Biochemist: The target is protein adenylyltransferase, with this sequence: MLTREKIIQKLREELPFLKKEFGVKSIGIFGSYTKGTQSKDSDIDLIIEFEKPIGLAFMDLASYVEELLGKKVDILTPEGIKSIRVNKIAKDIKKSVIYV

The binder starts as: MEERRRRRYRRRIREYLEEIRELKREIEELGEVPDDEDTASIKAFIAYFFGEKLDTDDPDEMIEFLDRIIEKLERILEKL

A model of the two together, with the target as the first chain:
Amino acid sequence: MLTREKIIQKLREELPFLKKEFGVKSIGIFGSYTKGTQSKDSDIDLIIEFEKPIGLAFMDLASYVEELLGKKVDILTPEGIKSIRVNKIAKDIKKSVIYV
Amino acid sequence: MEERRRRRYRRRIREYLEEIRELKREIEELGEVPDDEDTASIKAFIAYFFGEKLDTDDPDEMIEFLDRIIEKLERILEKL
């Protein structure tokens, strides 16, 4: 069963590659997998910051991480979170984030 | 190998187009820009795929922005 600890371990092992190949500045997880409420069908929620826009490589990153983790991922950014005006939603995300 | 990669690109771009079109329809029906995680995810995609941002609460401005993004994505699909 894929756990929070396994996800973090896999991402941590790949972080140098992700930084080099995709310009990843930081990566974290949030949502059900950090709260322990995930089901087998739960997508993995990721928060990723990039050094600069990466264009089509964004699609390669998403596919790479999905293959690495064996599950679909939903990618958010720190800037995207700042755009959420309902403070409760933004606060819940920020509270649950675990950076690799 | 290149053809499989292009097919994956087309599929994902079509998925984003569908999400963006749905957001546009939602704004048109509600008269306001939704303030939720799905909308934030779309904005994240646009920012890191195109380097474009729009910080507005105005539904008409957001619709115009999304229309430009839709056009850009459709042009990319034509070239893939």
């Amino acid at each position: 069963m894929l756990t929070r600890e396994k996800i973090i371990q896999k991402l941590r092992e790949e972080l140098p590659f992700l930084k080099k190949e995709f310009g990843v500045k930081s990566i974290g997880i949030f949502g059900s997998y950090t709260k322990g409420t995930q089901s087998k069908d739960s997508d993995i929620d990721l928060i990723i910051e990039f050094e600069k826009p990466i264009g089509l490589a964004f699609m390669d990153l998403a596919s790479y991480v999905e293959e690495l983790l064996g599950k679909k991922v939903d990618i958010l950014t720190p800037e995207g979170i700042k755009s959420i005006r309902v403070n409760k939603i933004a606060k819940d995300i920020k509270k649950s984030v675990i950076y690799v | 190998m290149e053809e499989r990669r292009r097919r994956r690109y087309r599929r994902r771009i079509r998925e984003y187009l569908e999400e963006i079109r749905e957001l546009k329809r939602e704004i048109e029906e509600l008269g306001e820009v939704p303030d939720d995680e799905d909308t934030a995810s779309i904005k994240a995609f646009i920012a890191y795929f195109f380097g474009e941002k729009l910080d507005t609460d105005d539904p008409d401005e957001m619709i115009e922005f999304l229309d430009r993004i839709i056009e850009k994505l459709e042009r990319i699909l034509e070239k893939l």

Structural biologist: Every structure and binding outcome we discuss is computed, not measured.

Biochemist: What does A44S do in the binder's second helix?

Structural biologist: Predicted binding is improved, and this mutant becomes the working design. The starting binder has no reliable placement on the target. Now S44 rests against target L76 and T77, hydrogen bonding to both the backbone and side chain of T77. The added hydroxyl probably anchors the helix while taking little extra room.

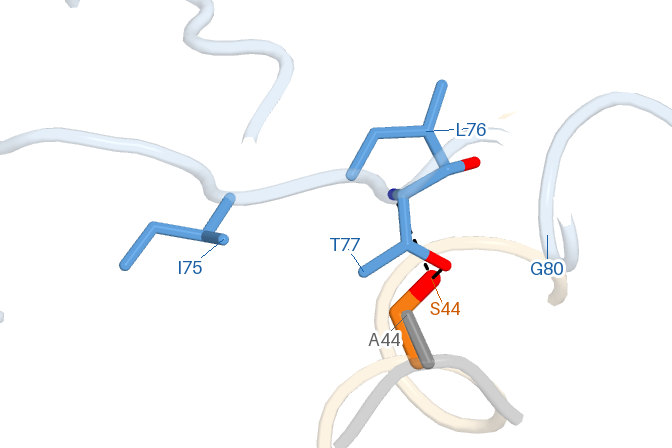
Binder swap A44S, old side chain gray and new orange, with target L76 and T77 in blue. Each close-up shows one of several predicted models, with close polar atoms joined by dashes; a bond that most other predictions lack is treated as absent in the text.

Biochemist: What about Y9S/F49N?

Structural biologist: It ranks lower. In the working design, Y9 on the first helix lies against target L56, M59 and D60 and hydrogen bonds to D60, while binder F49 covers target G55, L56 and M59. The mutant cannot be placed confidently. Small polar residues probably cover this greasy patch poorly, though either swap could be responsible.

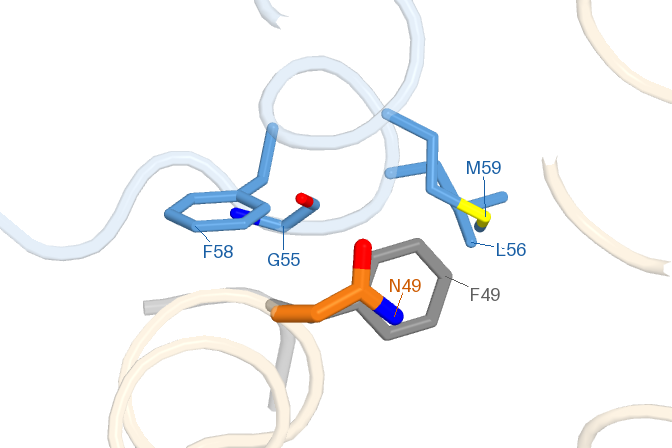
Binder swap F49N beside target G55, L56, F58 and M59.

Biochemist: And another polar residue at binder position 44, S44N?

Structural biologist: Predicted binding is reduced. Serine's hydrogen bonds to target T77 give way to an uncertain placement. Asparagine can hydrogen bond too, but its larger amide may not fit the same geometry.

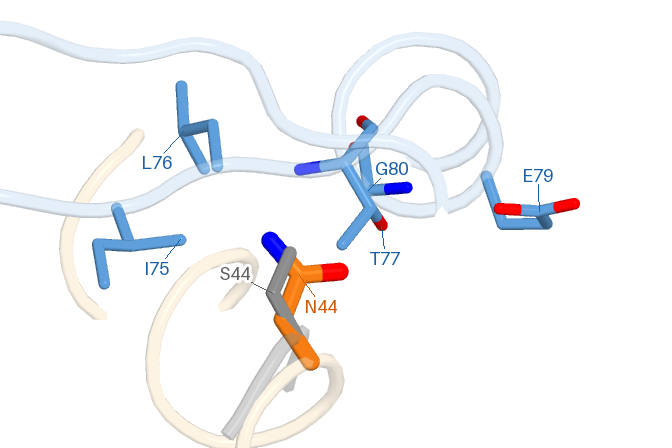
Binder swap S44N near target L76, T77 and G80.

Biochemist: How does Y16F/S44A fare?

Structural biologist: It ranks far lower. Each swap removes a hydroxyl: one from binder Y16, which touches target M59, and one from binder S44, which bonds to target T77. No dependable arrangement remains. The earlier gain from serine makes its loss the likelier cause, but Y16F may contribute.

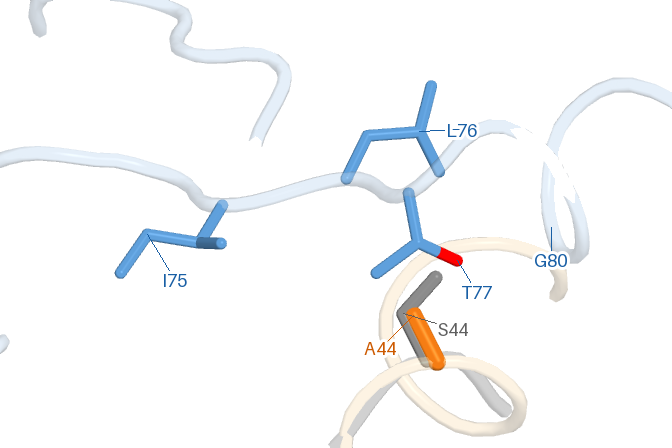
Binder swap S44A beside target L76 and T77.

Biochemist: What happens with Y16F/D38S/S44A?

Structural biologist: Predicted binding is reduced relative to the working design. Binder D38, in the second helix, has no consistent target partner. Replacing it does not restore a clear docking position with the hydroxyls at 16 and 44 missing.

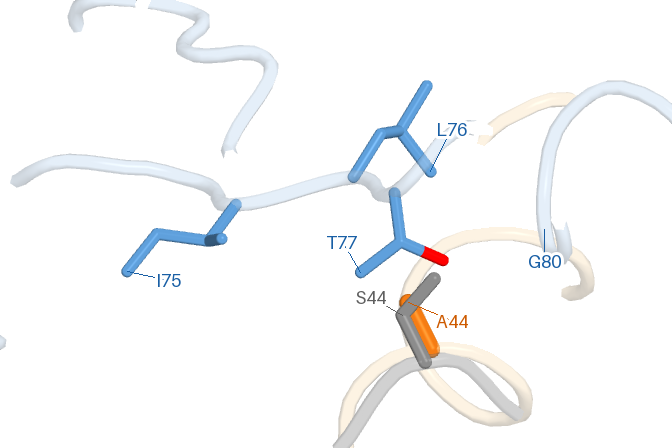
Binder swap S44A with target I75, L76, T77 and G80.

Biochemist: And E37D/F45D, both in the second helix?

Structural biologist: That mutant ranks far lower. Binder E37 touches target F30 and I93, close to the like charge of target D45, while binder F45 sits against target F58 and M59. With both aspartates, the placement becomes uncertain. Putting a charge where a ring meets hydrophobic residues is probably costly, although the swaps are not separated.

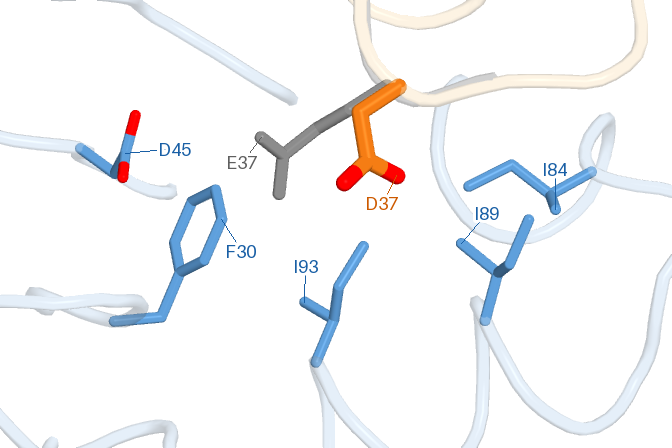
Binder swap E37D, overlaid on the earlier design's pose, near target F30, D45 and I93.

Biochemist: What does F49H do on its own?

Structural biologist: Predicted binding is greatly reduced. Phenylalanine lies across target G55, L56 and M59, whereas the histidine mutant has no convincing fit. A ring alone seems insufficient: histidine is smaller and more polar, and this patch apparently favors a hydrophobic face.

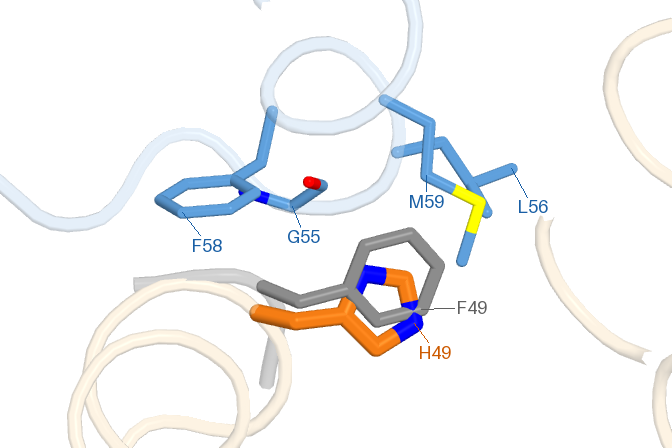
Binder swap F49H beside target G55, L56, F58 and M59.

Biochemist: How about K43L/D55Y?

Structural biologist: It ranks higher, and both swaps join the working design. Binder K43 only grazes target S83, while leucine settles against G80 and S83. In the binder's loop, D55 has no lasting partner, but tyrosine reaches target K82 and S83 and hydrogen bonds to E79. Elsewhere, binder R12 gains a hydrogen bond to target S63, while binder V33 and D35 lose theirs to target R85. Fuller coverage of the target helix around S83 may explain the gain, with neither swap individually credited.

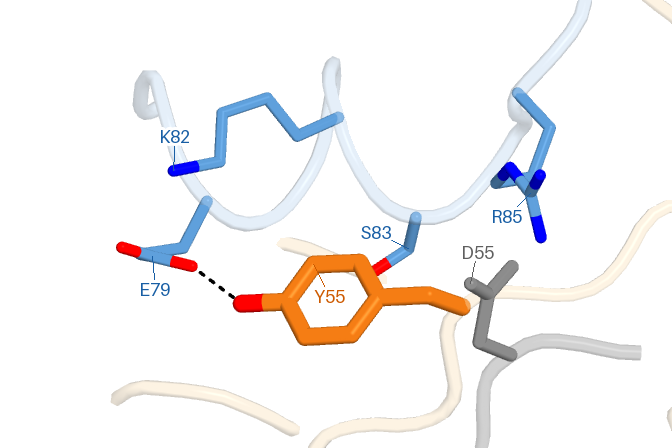
Binder swap D55Y with target E79, K82, S83 and R85.

Biochemist: Back in the first helix, what does Y9I do?

Structural biologist: Predicted binding is essentially unchanged, so tyrosine stays. Isoleucine keeps the contact with target M59 but gives up L56 and D60, including the hydrogen bond. That bond appears dispensable, at least with a hydrophobic replacement.

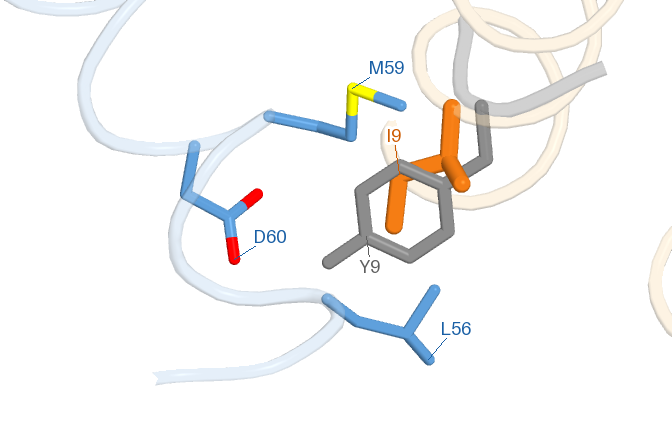
Binder swap Y9I near target L56, M59 and D60.

Biochemist: What about T39M/S44H/F49T?

Structural biologist: It ranks much lower. In the working design, T39 touches target I84, S44 bonds to target T77, and F49 covers target L56 and M59 while making a backbone hydrogen bond with target G55. The mutant has no trustworthy placement. Crowding at binder position 44 and lost hydrophobic surface at 49 are plausible causes; the effect of T39M cannot be separated.

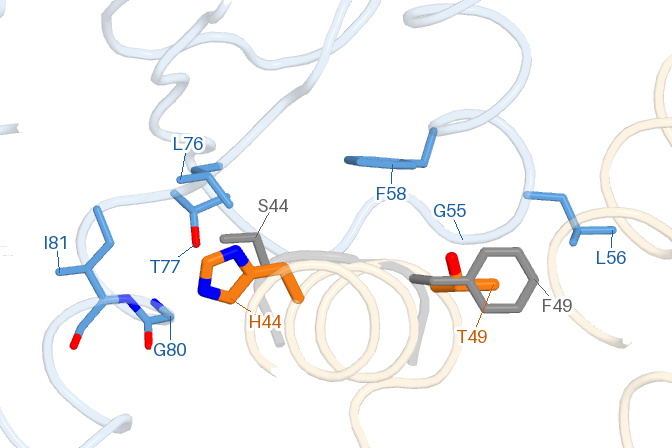
Binder swaps S44H/F49T with target G55, L56, L76 and T77.

Biochemist: And R8F/E37M/Y48A?

Structural biologist: Predicted binding is greatly improved, and all three enter the working design. Binder R8 only brushes target D60 and S63, whereas phenylalanine lies against M59 and S63. Binder M37 meets target F30, L76 and I93, replacing an acid that sits near target D45. Binder A48 gives up tyrosine's contacts with target K52, T77 and E79 and a backbone bond to G55, but keeps F50, F58 and the backbone bond to I54.

Binder V33 and D35 also regain their hydrogen bonds to target R85, while binder R12 loses its polar links to target S63 and E66. Better hydrophobic matching and less charge repulsion could explain the gain, but no swap is isolated.

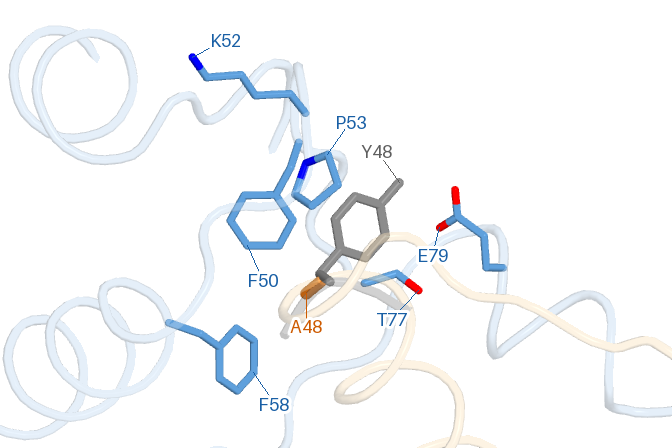
Binder swap Y48A among target F50, K52, F58, T77 and E79.

Biochemist: Where does R12L/D35Q/S44Y rank?

Structural biologist: Far lower. Binder L12 touches target M59 as arginine does, and binder Q35 keeps the hydrogen bond to the backbone of target R85 but loses that to V86. Binder Y44 meets target L76, G80 and I81, without serine's bonds to T77. Losing those fits the other results at 44, though the accompanying swaps may matter too.

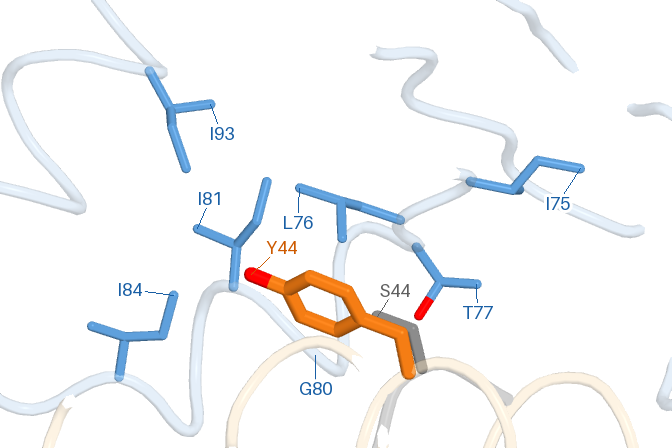
Binder swap S44Y with target L76, T77, G80 and I81.

Biochemist: What does A40L do in the second helix?

Structural biologist: It leaves predicted binding about the same. Alanine touches target I84, and leucine extends to L76, N87 and I89 as well. However, binder V33 and D35 lose their hydrogen bonds to target R85 and find other partners, so gains and losses may cancel. Alanine stays.

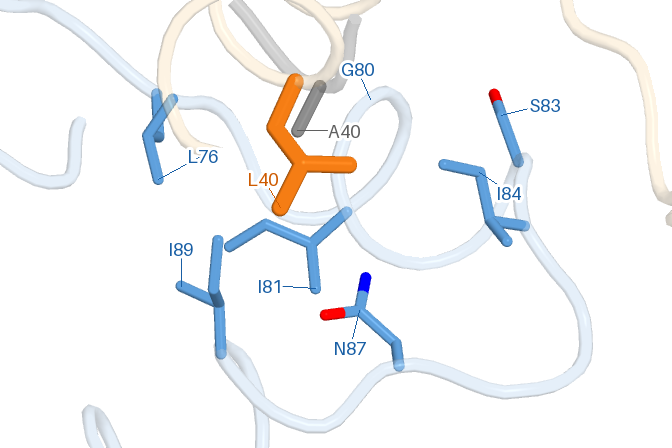
Binder swap A40L among target L76, I84, N87 and I89.

Biochemist: And in combination, as A40L/L54F/I76V?

Structural biologist: The ranking hardly moves. Binder L40 reaches beyond target I84 to L76, I81, V86 and I89, and the loop's bonds to target R85 again disappear. Binder position 54, previously without a steady partner, hydrogen bonds to target S83 through its backbone. In the binder's third helix, either residue at 76 merely skims target L56. None of these swaps is kept.

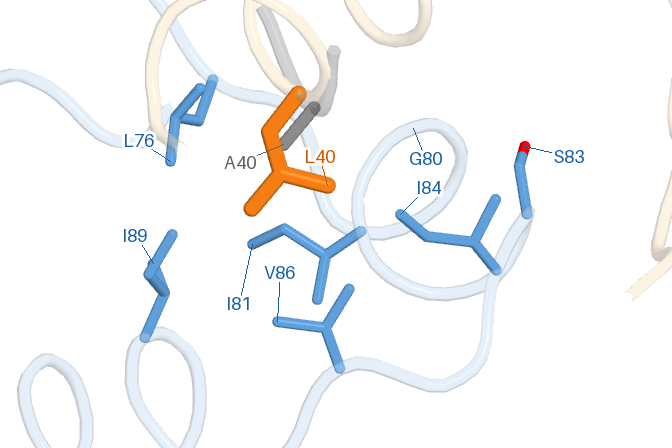
Binder swap A40L with target L76, I81, I84, V86 and I89.

Biochemist: How does S41R fare?

Structural biologist: Predicted binding is effectively unchanged. Serine, on the second helix, lightly touches target I75 and L76, while arginine lies along D74 and L76. Despite the opposite charges, no salt bridge to target D74 is predicted, and the working design keeps serine.

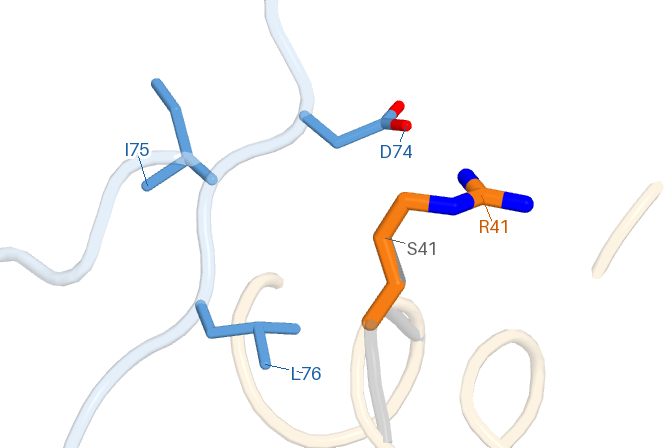
Binder swap S41R beside target D74, I75 and L76.

Biochemist: What about reversing a charge with R12E?

Structural biologist: It ranks about level and is not carried forward. Both side chains rest against target M59, suggesting that charge matters little here in the current design.

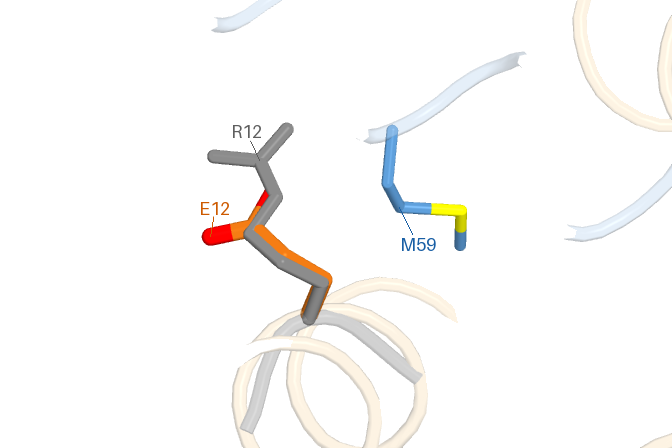
Binder swap R12E next to target M59.

Biochemist: And Y55E in the loop?

Structural biologist: There is no appreciable change in predicted binding. Tyrosine touches target E79 and K82, while glutamate keeps only K82. Binder D35 also shifts from target R85 to K88. Tyrosine stays, but its ring appears unnecessary in this background.

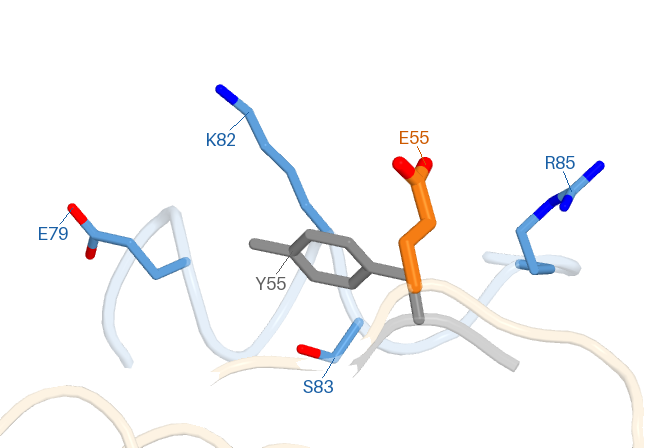
Binder swap Y55E near target E79, K82, S83 and R85.

Biochemist: What comes of I13L/D36I/A40L?

Structural biologist: Predicted binding is roughly unchanged, so the working design stands. Binder L13 sits more fully against target L56 and M59 than isoleucine does, and binder I36 grazes target I89 where aspartate has no regular partner. Binder L40 again broadens the contact around target I84 while the loop loses its bonds to target R85. The added hydrophobic contact brings no evident net benefit.

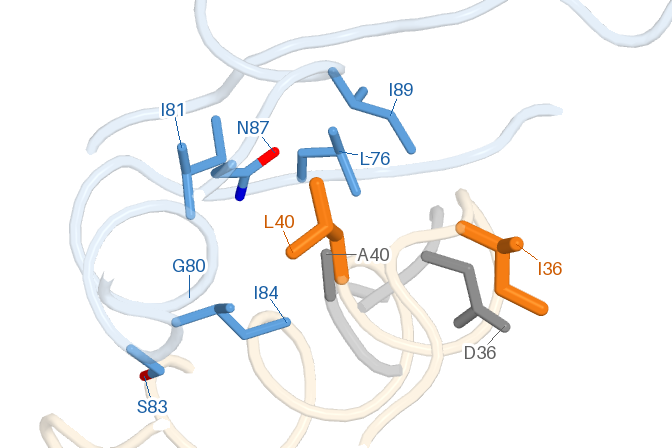
Binder swaps D36I/A40L with target L76, I81, I84, N87 and I89.

Biochemist: What does Y9R do?

Structural biologist: The mutant ranks lower. Arginine keeps the contact with target L56 and replaces tyrosine's hydrogen bond to D60 with a salt bridge, but loses M59. Since isoleucine retains target M59 and is tolerated in an earlier design, that hydrophobic contact probably matters more than pairing with the acid.

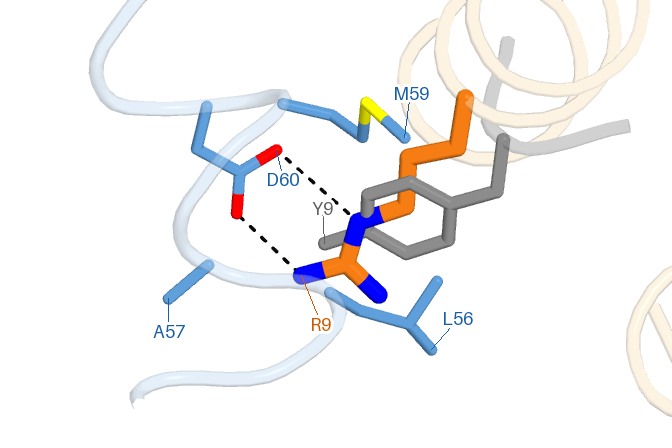
Binder swap Y9R beside target L56, M59 and D60.

Biochemist: Which design is best overall?

Structural biologist: The one carrying R8F/E37M/K43L/A44S/Y48A/D55Y. It ranks far higher than the start and has a confidently predicted interface. Its sequence is: MEERRRRFYRRRIREYLEEIRELKREIEELGEVPDDMDTASILSFIAAFFGEKLYTDDPDEMIEFLDRIIEKLERILEKL

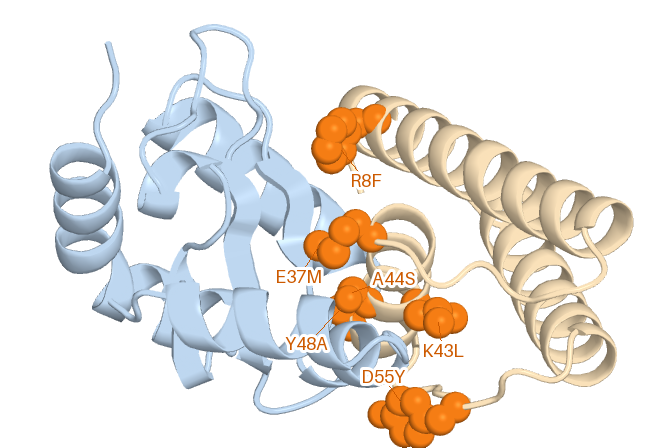
The whole final complex, target pale blue and binder pale orange, with side chains that differ from the start as orange spheres.

Biochemist: So what does this target want from a binder?

Structural biologist: The predictions favor a small hydrogen bonding anchor flanked by hydrophobic contacts. The clearest preferences are serine at binder position 44, bonding to target T77, and phenylalanine at binder position 49, covering target G55, L56 and M59. Binder F8, Y9, Y16 and F45 also gather around target M59, with either tyrosine or isoleucine serving at 9. The backbones of binder A48 and F49 bond to target I54 and G55.

The favored design also has methionine at 37 facing target F30, L76 and I93, leucine at 43 and a small residue at 48, although these arrive in combined swaps. Its loop bonds to target R85 can be traded for other contacts, and binder positions 12, 40, 41 and 55 tolerate the single swaps tried without gaining from them.

The predictions argue against removing or enlarging the serine at 44, putting polar residues at 49, or exchanging the hydrophobic contact at 9 for a salt bridge. Less directly, they also disfavor acids at binder positions 37 and 45.